# Nanobody variants against a YdhG-like domain-containing protein

Target, a YdhG-like domain-containing protein: MGTIDDYLGGLDDHDRAAIERVYAIARELVPEAEQGTSYGMPALIYHGKPLLSVMRTKKHIGVYPFGQDAVTAAAPLLDGFDHDKGTIRFQPNTPLPDDTIAAFVLFRRDQIG

Starting nanobody, numbered sequentially along the chain: QVQLQESGGGLEQAGDSLRLSCAASGLTFSFGVMGWFRQAPGKEREFVAYINLEFGIPYYTNSVKGRFTISRDNAKNTVYLQMNSLKPEDTAVYYCARDTAGKEEIYESDYDYWGQGTQVTVSS

The two are predicted to dock like this:
Amino acid sequence: MGTIDDYLGGLDDHDRAAIERVYAIARELVPEAEQGTSYGMPALIYHGKPLLSVMRTKKHIGVYPFGQDAVTAAAPLLDGFDHDKGTIRFQPNTPLPDDTIAAFVLFRRDQIG
Amino acid sequence: QVQLQESGGGLEQAGDSLRLSCAASGLTFSFGVMGWFRQAPGKEREFVAYINLEFGIPYYTNSVKGRFTISRDNAKNTVYLQMNSLKPEDTAVYYCARDTAGKEEIYESDYDYWGQGTQVTVSS
Repeated sequence: MGTIDDYLGGLDDHDRAAIERVYAIARELVPEAEQGTSYGMPALIYHGKPLLSVMRTKKHIGVYPFGQDAVTAAAPLLDGFDHDKGTIRFQPNTPLPDDTIAAFVLFRRDQIG
Repeated sequence: QVQLQESGGGLEQAGDSLRLSCAASGLTFSFGVMGWFRQAPGKEREFVAYINLEFGIPYYTNSVKGRFTISRDNAKNTVYLQMNSLKPEDTAVYYCARDTAGKEEIYESDYDYWGQGTQVTVSS
């Protein structure tokens, strides 16, 4: 069992579905990515480096593409979504668009190399 | 602009406890980790512990696990290192550090910002 799978198993259905969707898109874009841990969080690992973590907080779902450069690269596609230096935030009822997810995932993949 | 300031170092006897603090300014607590490194005389600086700032998830090097506890206070932008059951080999300058780069978290090259250090001395 993977770290992400274990984490998802503890979520309610609404949060699980929203988070699974982001990971599904990321895994389609980067099929070599494996489940692991980074910063103590379950995460997708690509070539030994963290690619993406997506987790429920008290107030929102947090998306952690591992660095401000990936958030900056996606910023033109983040209108209407709260974000800062290393975090993108959304609510399960207002999911991130596929193109937005692709932007920060592919940027981070290329950054890793 | 980002500043990290350690405090709380001192001279203790083996078996005693000490609490270090690291106050951050010019930086909000957001994604990333804050951690502690230490440098004993004549040795390279080594990783001690970090804490994930968003979720409060700690990680420790093996030699301090069970004795040291890292914690955070986001309202004060401060991270603490509670050091229990101190040993003479814990004698070192302790440095607070902040990682925003998203790398492996346990190497000093992974951290962008550093404090000036605080001396901890443990006598037998």

All structures and outcomes here are computed predictions, not measurements.

## The loops around target Y39

F31N+G102I+E105M is evaluated first, and the result is a looser predicted binder than the starting design. In the parent, F31 in CDR1 nestles among target Y39, M41, Y64, F66 and G86, while G102 and E105 in CDR3 hydrogen bond to Y39. The variant cannot be placed reliably, plausibly because it gives up both an aromatic ring and a polar side chain there.

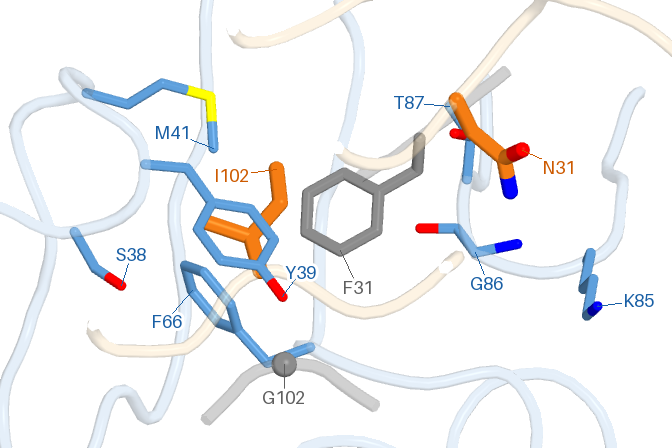
F31N and G102I overlaid on the parent's pose near target Y39, M41 and F66, with old side chains gray, new ones orange and target residues blue. In every panel, a dashed line is a polar contact in that particular model; the discussion ignores those that don't recur across predictions.

G32R+N52F+F55L reduces predicted binding. The parent's G32 only grazes target Y39, but in CDR2, N52 bonds to the Y39 backbone and F55 lies against target M41, M55, T57 and Y64. Phenylalanine cannot supply that bond and leucine offers less surface, although the new pose is too uncertain to confirm either cost.

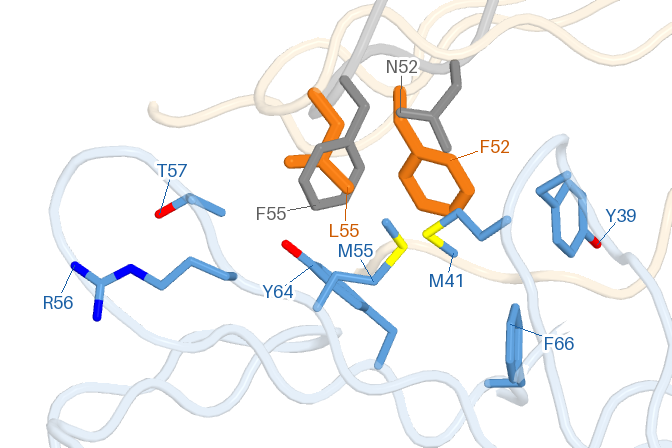
F55L and N52F near target Y39, M41, M55 and Y64.

Computationally, the binder carrying F31I+F55V+T100I compares unfavorably with the parent. No dependable pose emerges. The parent's T100 has no steady contact, so suspicion falls on the two phenylalanines: smaller branched side chains may cover target M41 and Y64 poorly.

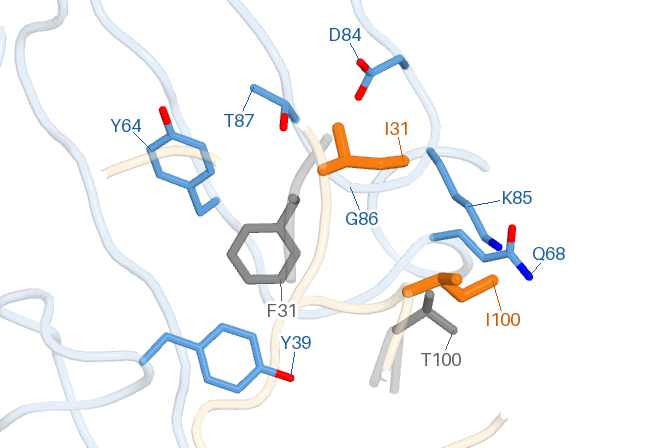
F31I and T100I overlaid on the parent's pose near target Y39, Y64 and Q68.

With Y50H+I57L+Y113W in place, predicted binding falls. The parent's Y50 rests against target Y39 and its I57 against target G40, while its Y113 makes no lasting contact. These substitutions look conservative, yet the placement becomes uncertain and the contacts cannot say why.

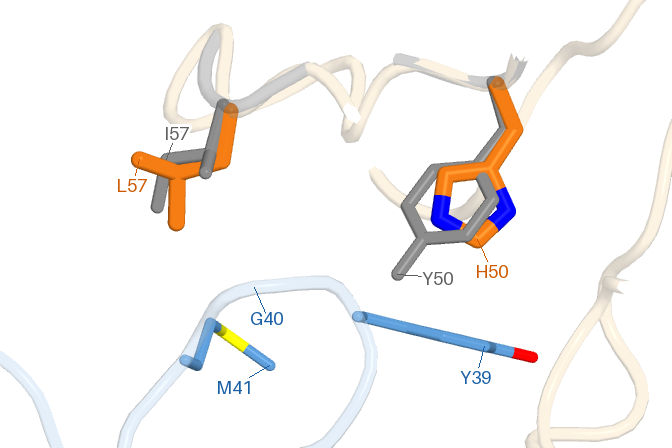
I57L and Y50H overlaid on the parent's pose near target Y39, G40 and M41.

## CDR3 and target G67, Q68 and R108

The G32P+A101S+K103N variant is predicted to bind more strongly than the parent. All three original residues merely brush the target. Now P32 meets target Y64, S101 lies against Q68 and pairs backbones with G67, and N103 bonds to R108 and, through its own backbone, to Y39. Neutral asparagine probably suits a neighboring arginine better than lysine does. Binder D112 also gains a salt bridge to target K85, while binder F55 leaves Y64. This variant becomes the parent.

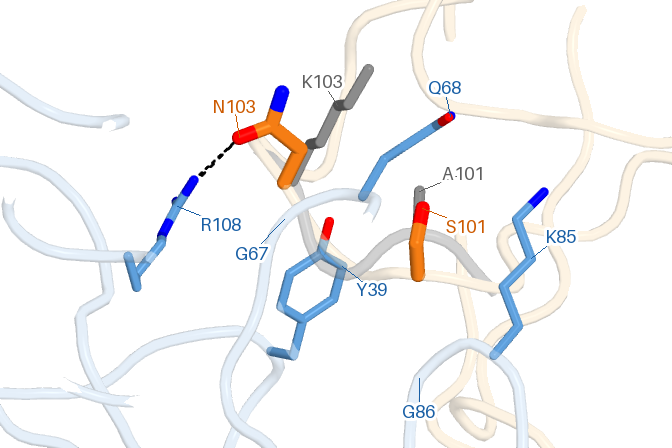
A101S and K103N near target Y39, G67, Q68 and R108, with the old binder overlaid on the new pose.

After P32G+D99G+N103K, the binder shows a predicted loss in affinity. Two substitutions are reversions, removing the P32 contact with target Y64 and the N103 bonds to Y39 and R108. The third deletes the carboxylate that bonds to Y39. Binder E54 and F55 pick up contacts with Y64, apparently too little to compensate, and the parent stays.

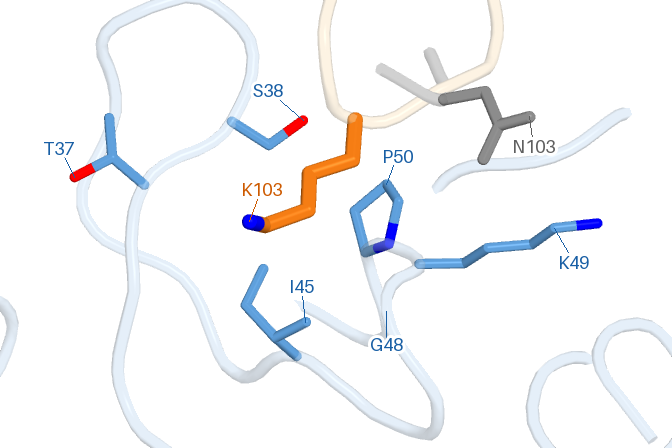
N103K near target S38, K49 and P50, with the old binder overlaid on the new pose.

G102R+E105P gives a much looser predicted binder. In the parent, G102 pairs backbones with target G67, and E105 bonds to S38 and Y39. Arginine may crowd a turn that needs glycine, and proline cannot make glutamate's bonds. With no trustworthy pose, their effects cannot be separated.

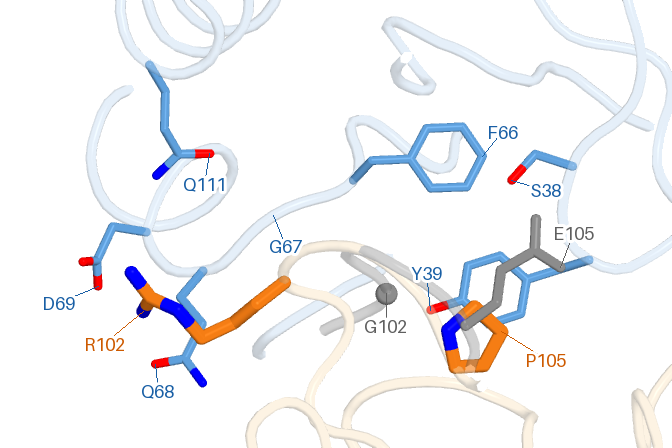
G102R and E105P overlaid on the parent's pose near target S38, Y39 and G67.

## The CDR1 edge and the aromatic contacts

F29E+I57V improves predicted binding. Binder F29 only skims target D84 and R89, whereas E29 bonds to R89 through its backbone; an acidic side chain may also be more comfortable beside arginine. Binder V57 keeps isoleucine's contact with target G40. Although binder F31 loses target G86 and binder F55 loses target T57, both substitutions carry forward.

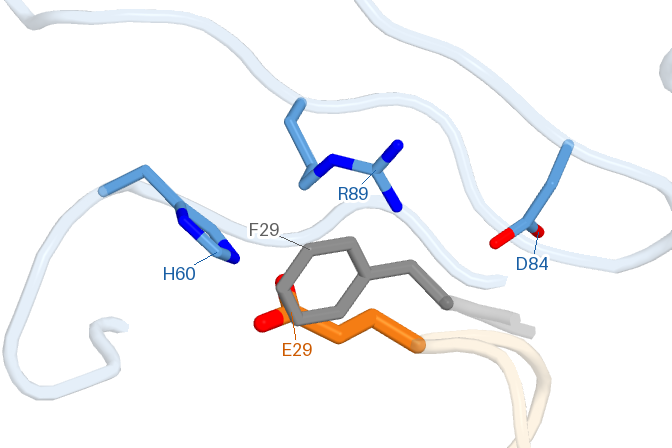
F29E near target H60, D84 and R89.

The binder carrying E29H+F55Y+E105M computes as far weaker than the parent. It removes the acids near target R89 and S38, and adds a hydroxyl to the ring lying against target M41 and M55. That greasy patch may accommodate a hydroxyl poorly, but the variant has no reliable pose to check.

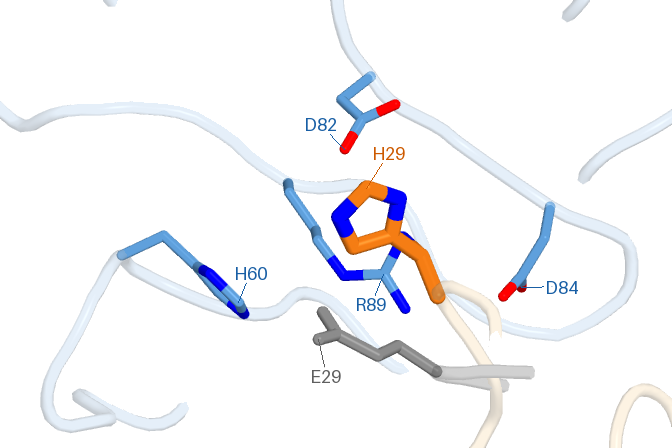
E29H near target H60, D84 and R89.

With F31V+F55V in place, predicted binding falls sharply and the placement becomes uncertain. Only the two interface phenylalanines change, so their joint importance is clearer here. Valine is hydrophobic too, but probably too short to span target Y39, M41, Y64 and F66 from position 31, or target M41 and M55 from position 55.

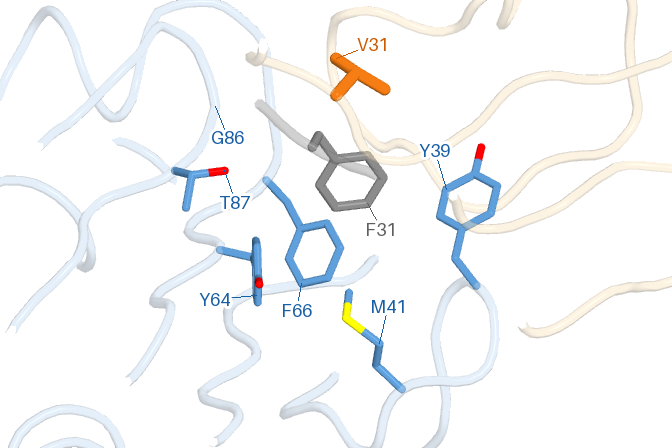
F31V near target Y39, M41, Y64 and F66.

## Target S38 to G40 and the surrounding rim

The P32G+E105P+D112G variant is predicted to bind far more strongly than the parent. Binder residue 32 gives up target Y64, residue 112 loses its salt bridge to K85, and P105 retains only a nonpolar contact with Y39. Elsewhere, binder Y50 gains a bond to the Y39 backbone, S30 bonds to R89 and E29 settles against K85. Proline may stiffen CDR3 in a useful shape, though the contacts do not fully explain so large a gain. This is the new parent, and E105P's earlier failure now seems to reflect G102R or the different background.

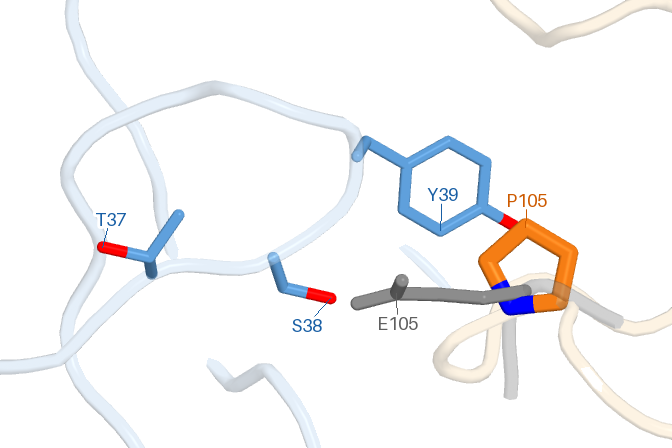
E105P near target T37, S38 and Y39.

After E29R+Y50N+G102N, the binder shows a large predicted loss in affinity. The parent's Y50 lies against target Y39 and bonds to the Y39 and G40 backbones; the shorter asparagine holds none of this. N102 keeps glycine's bond to Y39 but loses G67 and R108. Binder R29 leaves target K85, possibly through charge repulsion.

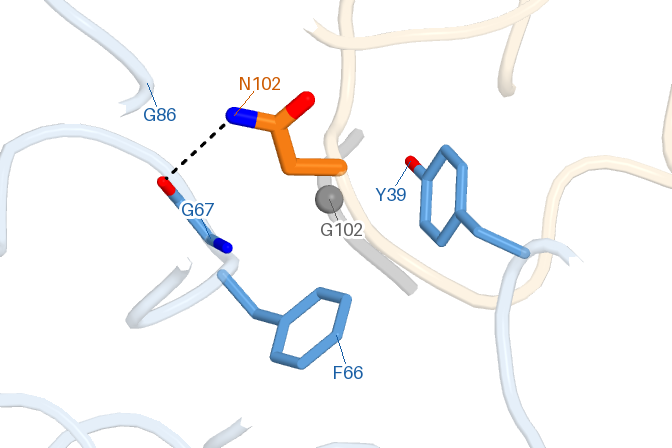
G102N near target Y39, F66 and G67.

F31I+V33I+S101P yields a much looser predicted binder, with no credible pose. The parent's F31 and V33 both touch target Y39, while S101 now only grazes G67 and Q68. Losing the ring is again a likely cost, though a bulkier residue 33 or a constrained CDR3 backbone could contribute.

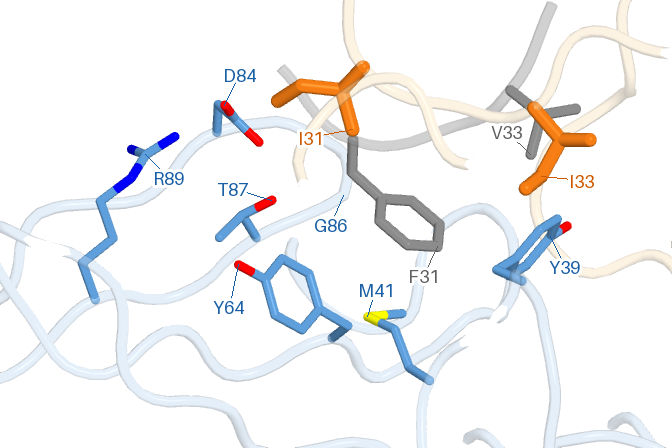
F31I and V33I near target Y39, M41 and Y64.

S30A+D99S+G102Y greatly reduces predicted binding. Alanine lacks the hydroxyl with which S30 bonds to target R89, and serine hardly reaches Y39, which D99 both bonds to and lies against. Y102 adds contact with target F66, G67 and Q68 and keeps the R108 bond, but loses glycine's bonds to Y39 and G67. The added surface appears not to repay the lost polar contacts.

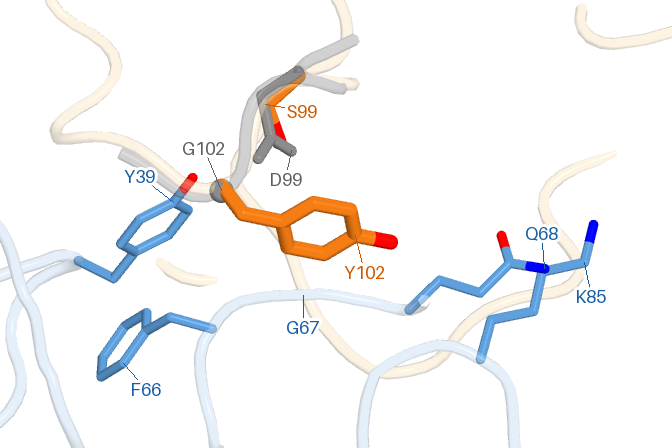
G102Y and D99S near target Y39, F66, G67 and Q68.

Computationally, the binder carrying G32N+N52D+E104P compares very unfavorably with the parent. The original N52 and E104 both bond to the target's Y39 backbone, and E104 also bonds to S38. In a shifted pose, D52 bonds to target Y64 instead, P104 rests against Y39 and P50, and N32 bonds to D84 and T87. Binder F31 loses Y39 and M41, suggesting that the new bonds come at the expense of the central fit.

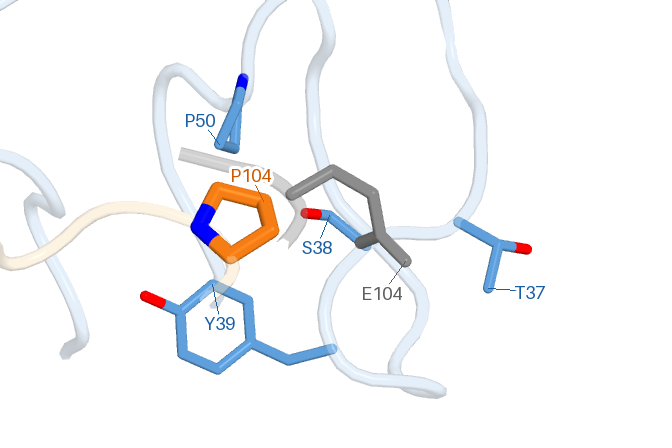
E104P near target S38, Y39 and P50.

With Y50W+G102S+N103F in place, predicted binding drops steeply. Binder W50 still touches target Y39 but, lacking tyrosine's hydroxyl, makes neither bond to the Y39 and G40 backbones. S102 keeps only the R108 bond of glycine's three. F103 gains contact with target P50 but loses asparagine's bond to R108. This region seems to reward well-placed hydrogen bonds over bulk.

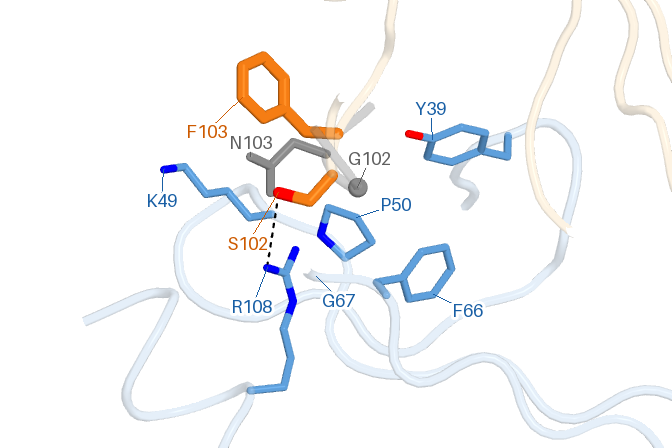
G102S and N103F near target Y39, P50, G67 and R108.

## The methionine patch and its neighbors

The S30L+F55V+N103M variant is predicted to bind far less strongly than the parent. Binder V55 still reaches target M41, M55 and Y64, but not T57. L30 and M103 lose the bonds that serine and asparagine make to target R89 and R108. Nonpolar side chains are poor partners for arginine's charged end, so the loss may arise there as much as at position 55.

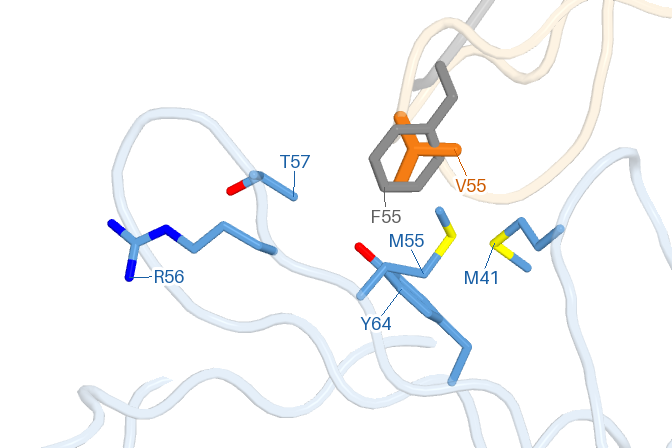
F55V near target M41, M55, T57 and Y64.

After Y50L+F55D+D99R, the binder shows a large predicted loss in affinity and cannot be positioned with confidence. Leucine removes the hydroxyl that bonds to the target's Y39 and G40 backbones, aspartate brings charge to the methionine patch, and arginine replaces an acidic partner of Y39. Any of these could be responsible.

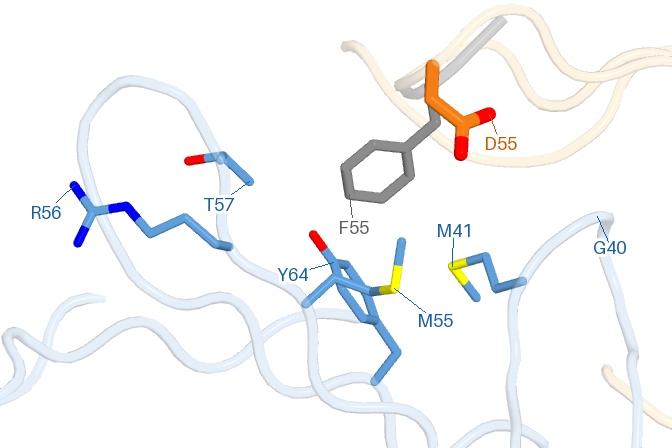
F55D overlaid on the parent's pose near target M41, M55 and Y64.

F31I+D99G+E104G produces a much looser predicted binder, whose pose is unresolved. In the parent, all three residues engage target Y39: F31 with its ring, D99 and E104 through hydrogen bonds. The two glycines remove those bonding side chains and may also loosen CDR3.

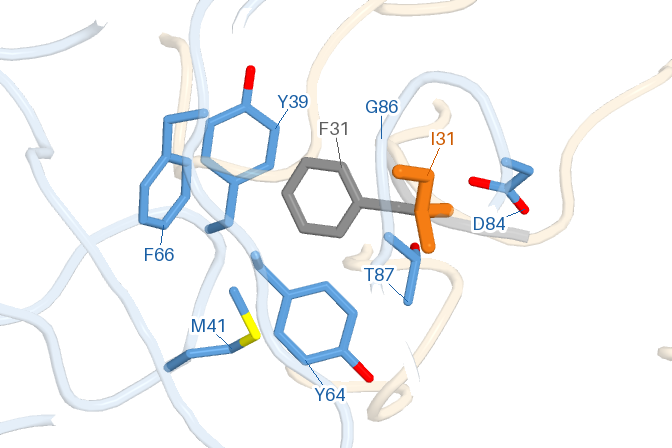
F31I overlaid on the parent's pose near target Y39, M41, Y64 and F66.

## What the target wants

The best design is the P32G+E105P+D112G variant, which differs from the start by F29E+I57V+A101S+K103N+E105P+D112G. It has a confidently modelled interface and is predicted to bind far better than the starting nanobody.

Its sequence: QVQLQESGGGLEQAGDSLRLSCAASGLTESFGVMGWFRQAPGKEREFVAYINLEFGVPYYTNSVKGRFTISRDNAKNTVYLQMNSLKPEDTAVYYCARDTSGNEPIYESDYGYWGQGTQVTVSS

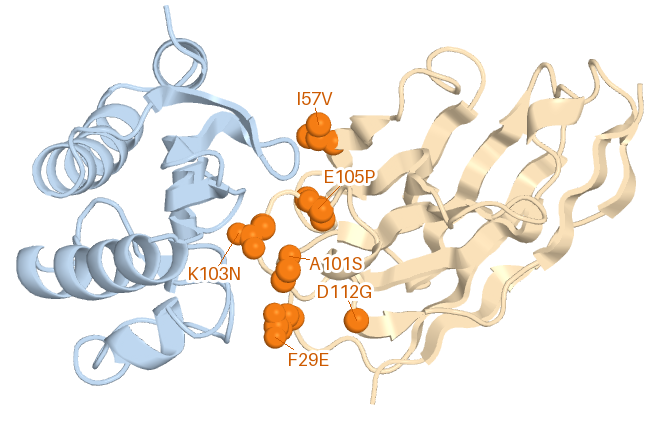
The final complex, with the target pale blue, the binder pale orange and side chains that differ from the start as orange spheres.

The predictions favor surrounding target Y39 with all three loops. Binder F31, V33 and P105 supply nonpolar contact, while Y50, N52, D99, E104 and the backbones of G102 and N103 supply hydrogen bonds. Position 50 appears to need both tyrosine's ring and its hydroxyl, and positions 99 and 104 suit acids.

They also favor phenylalanine at binder positions 31 and 55, covering target M41, M55, Y64 and F66, and glycine at 102, whose backbone reaches Y39, G67 and R108. At the rim, small polar side chains suit the target's arginines, with binder S30 facing R89 and N103 facing R108, while binder E29 sits against target K85.

The models disfavor shrinking the phenylalanines, adding a side chain at binder position 102, trading polar contacts for hydrophobic bulk, and placing positive charge near the target's basic rim. Every variant combines substitutions, so these preferences are inferred from patterns rather than established one position at a time.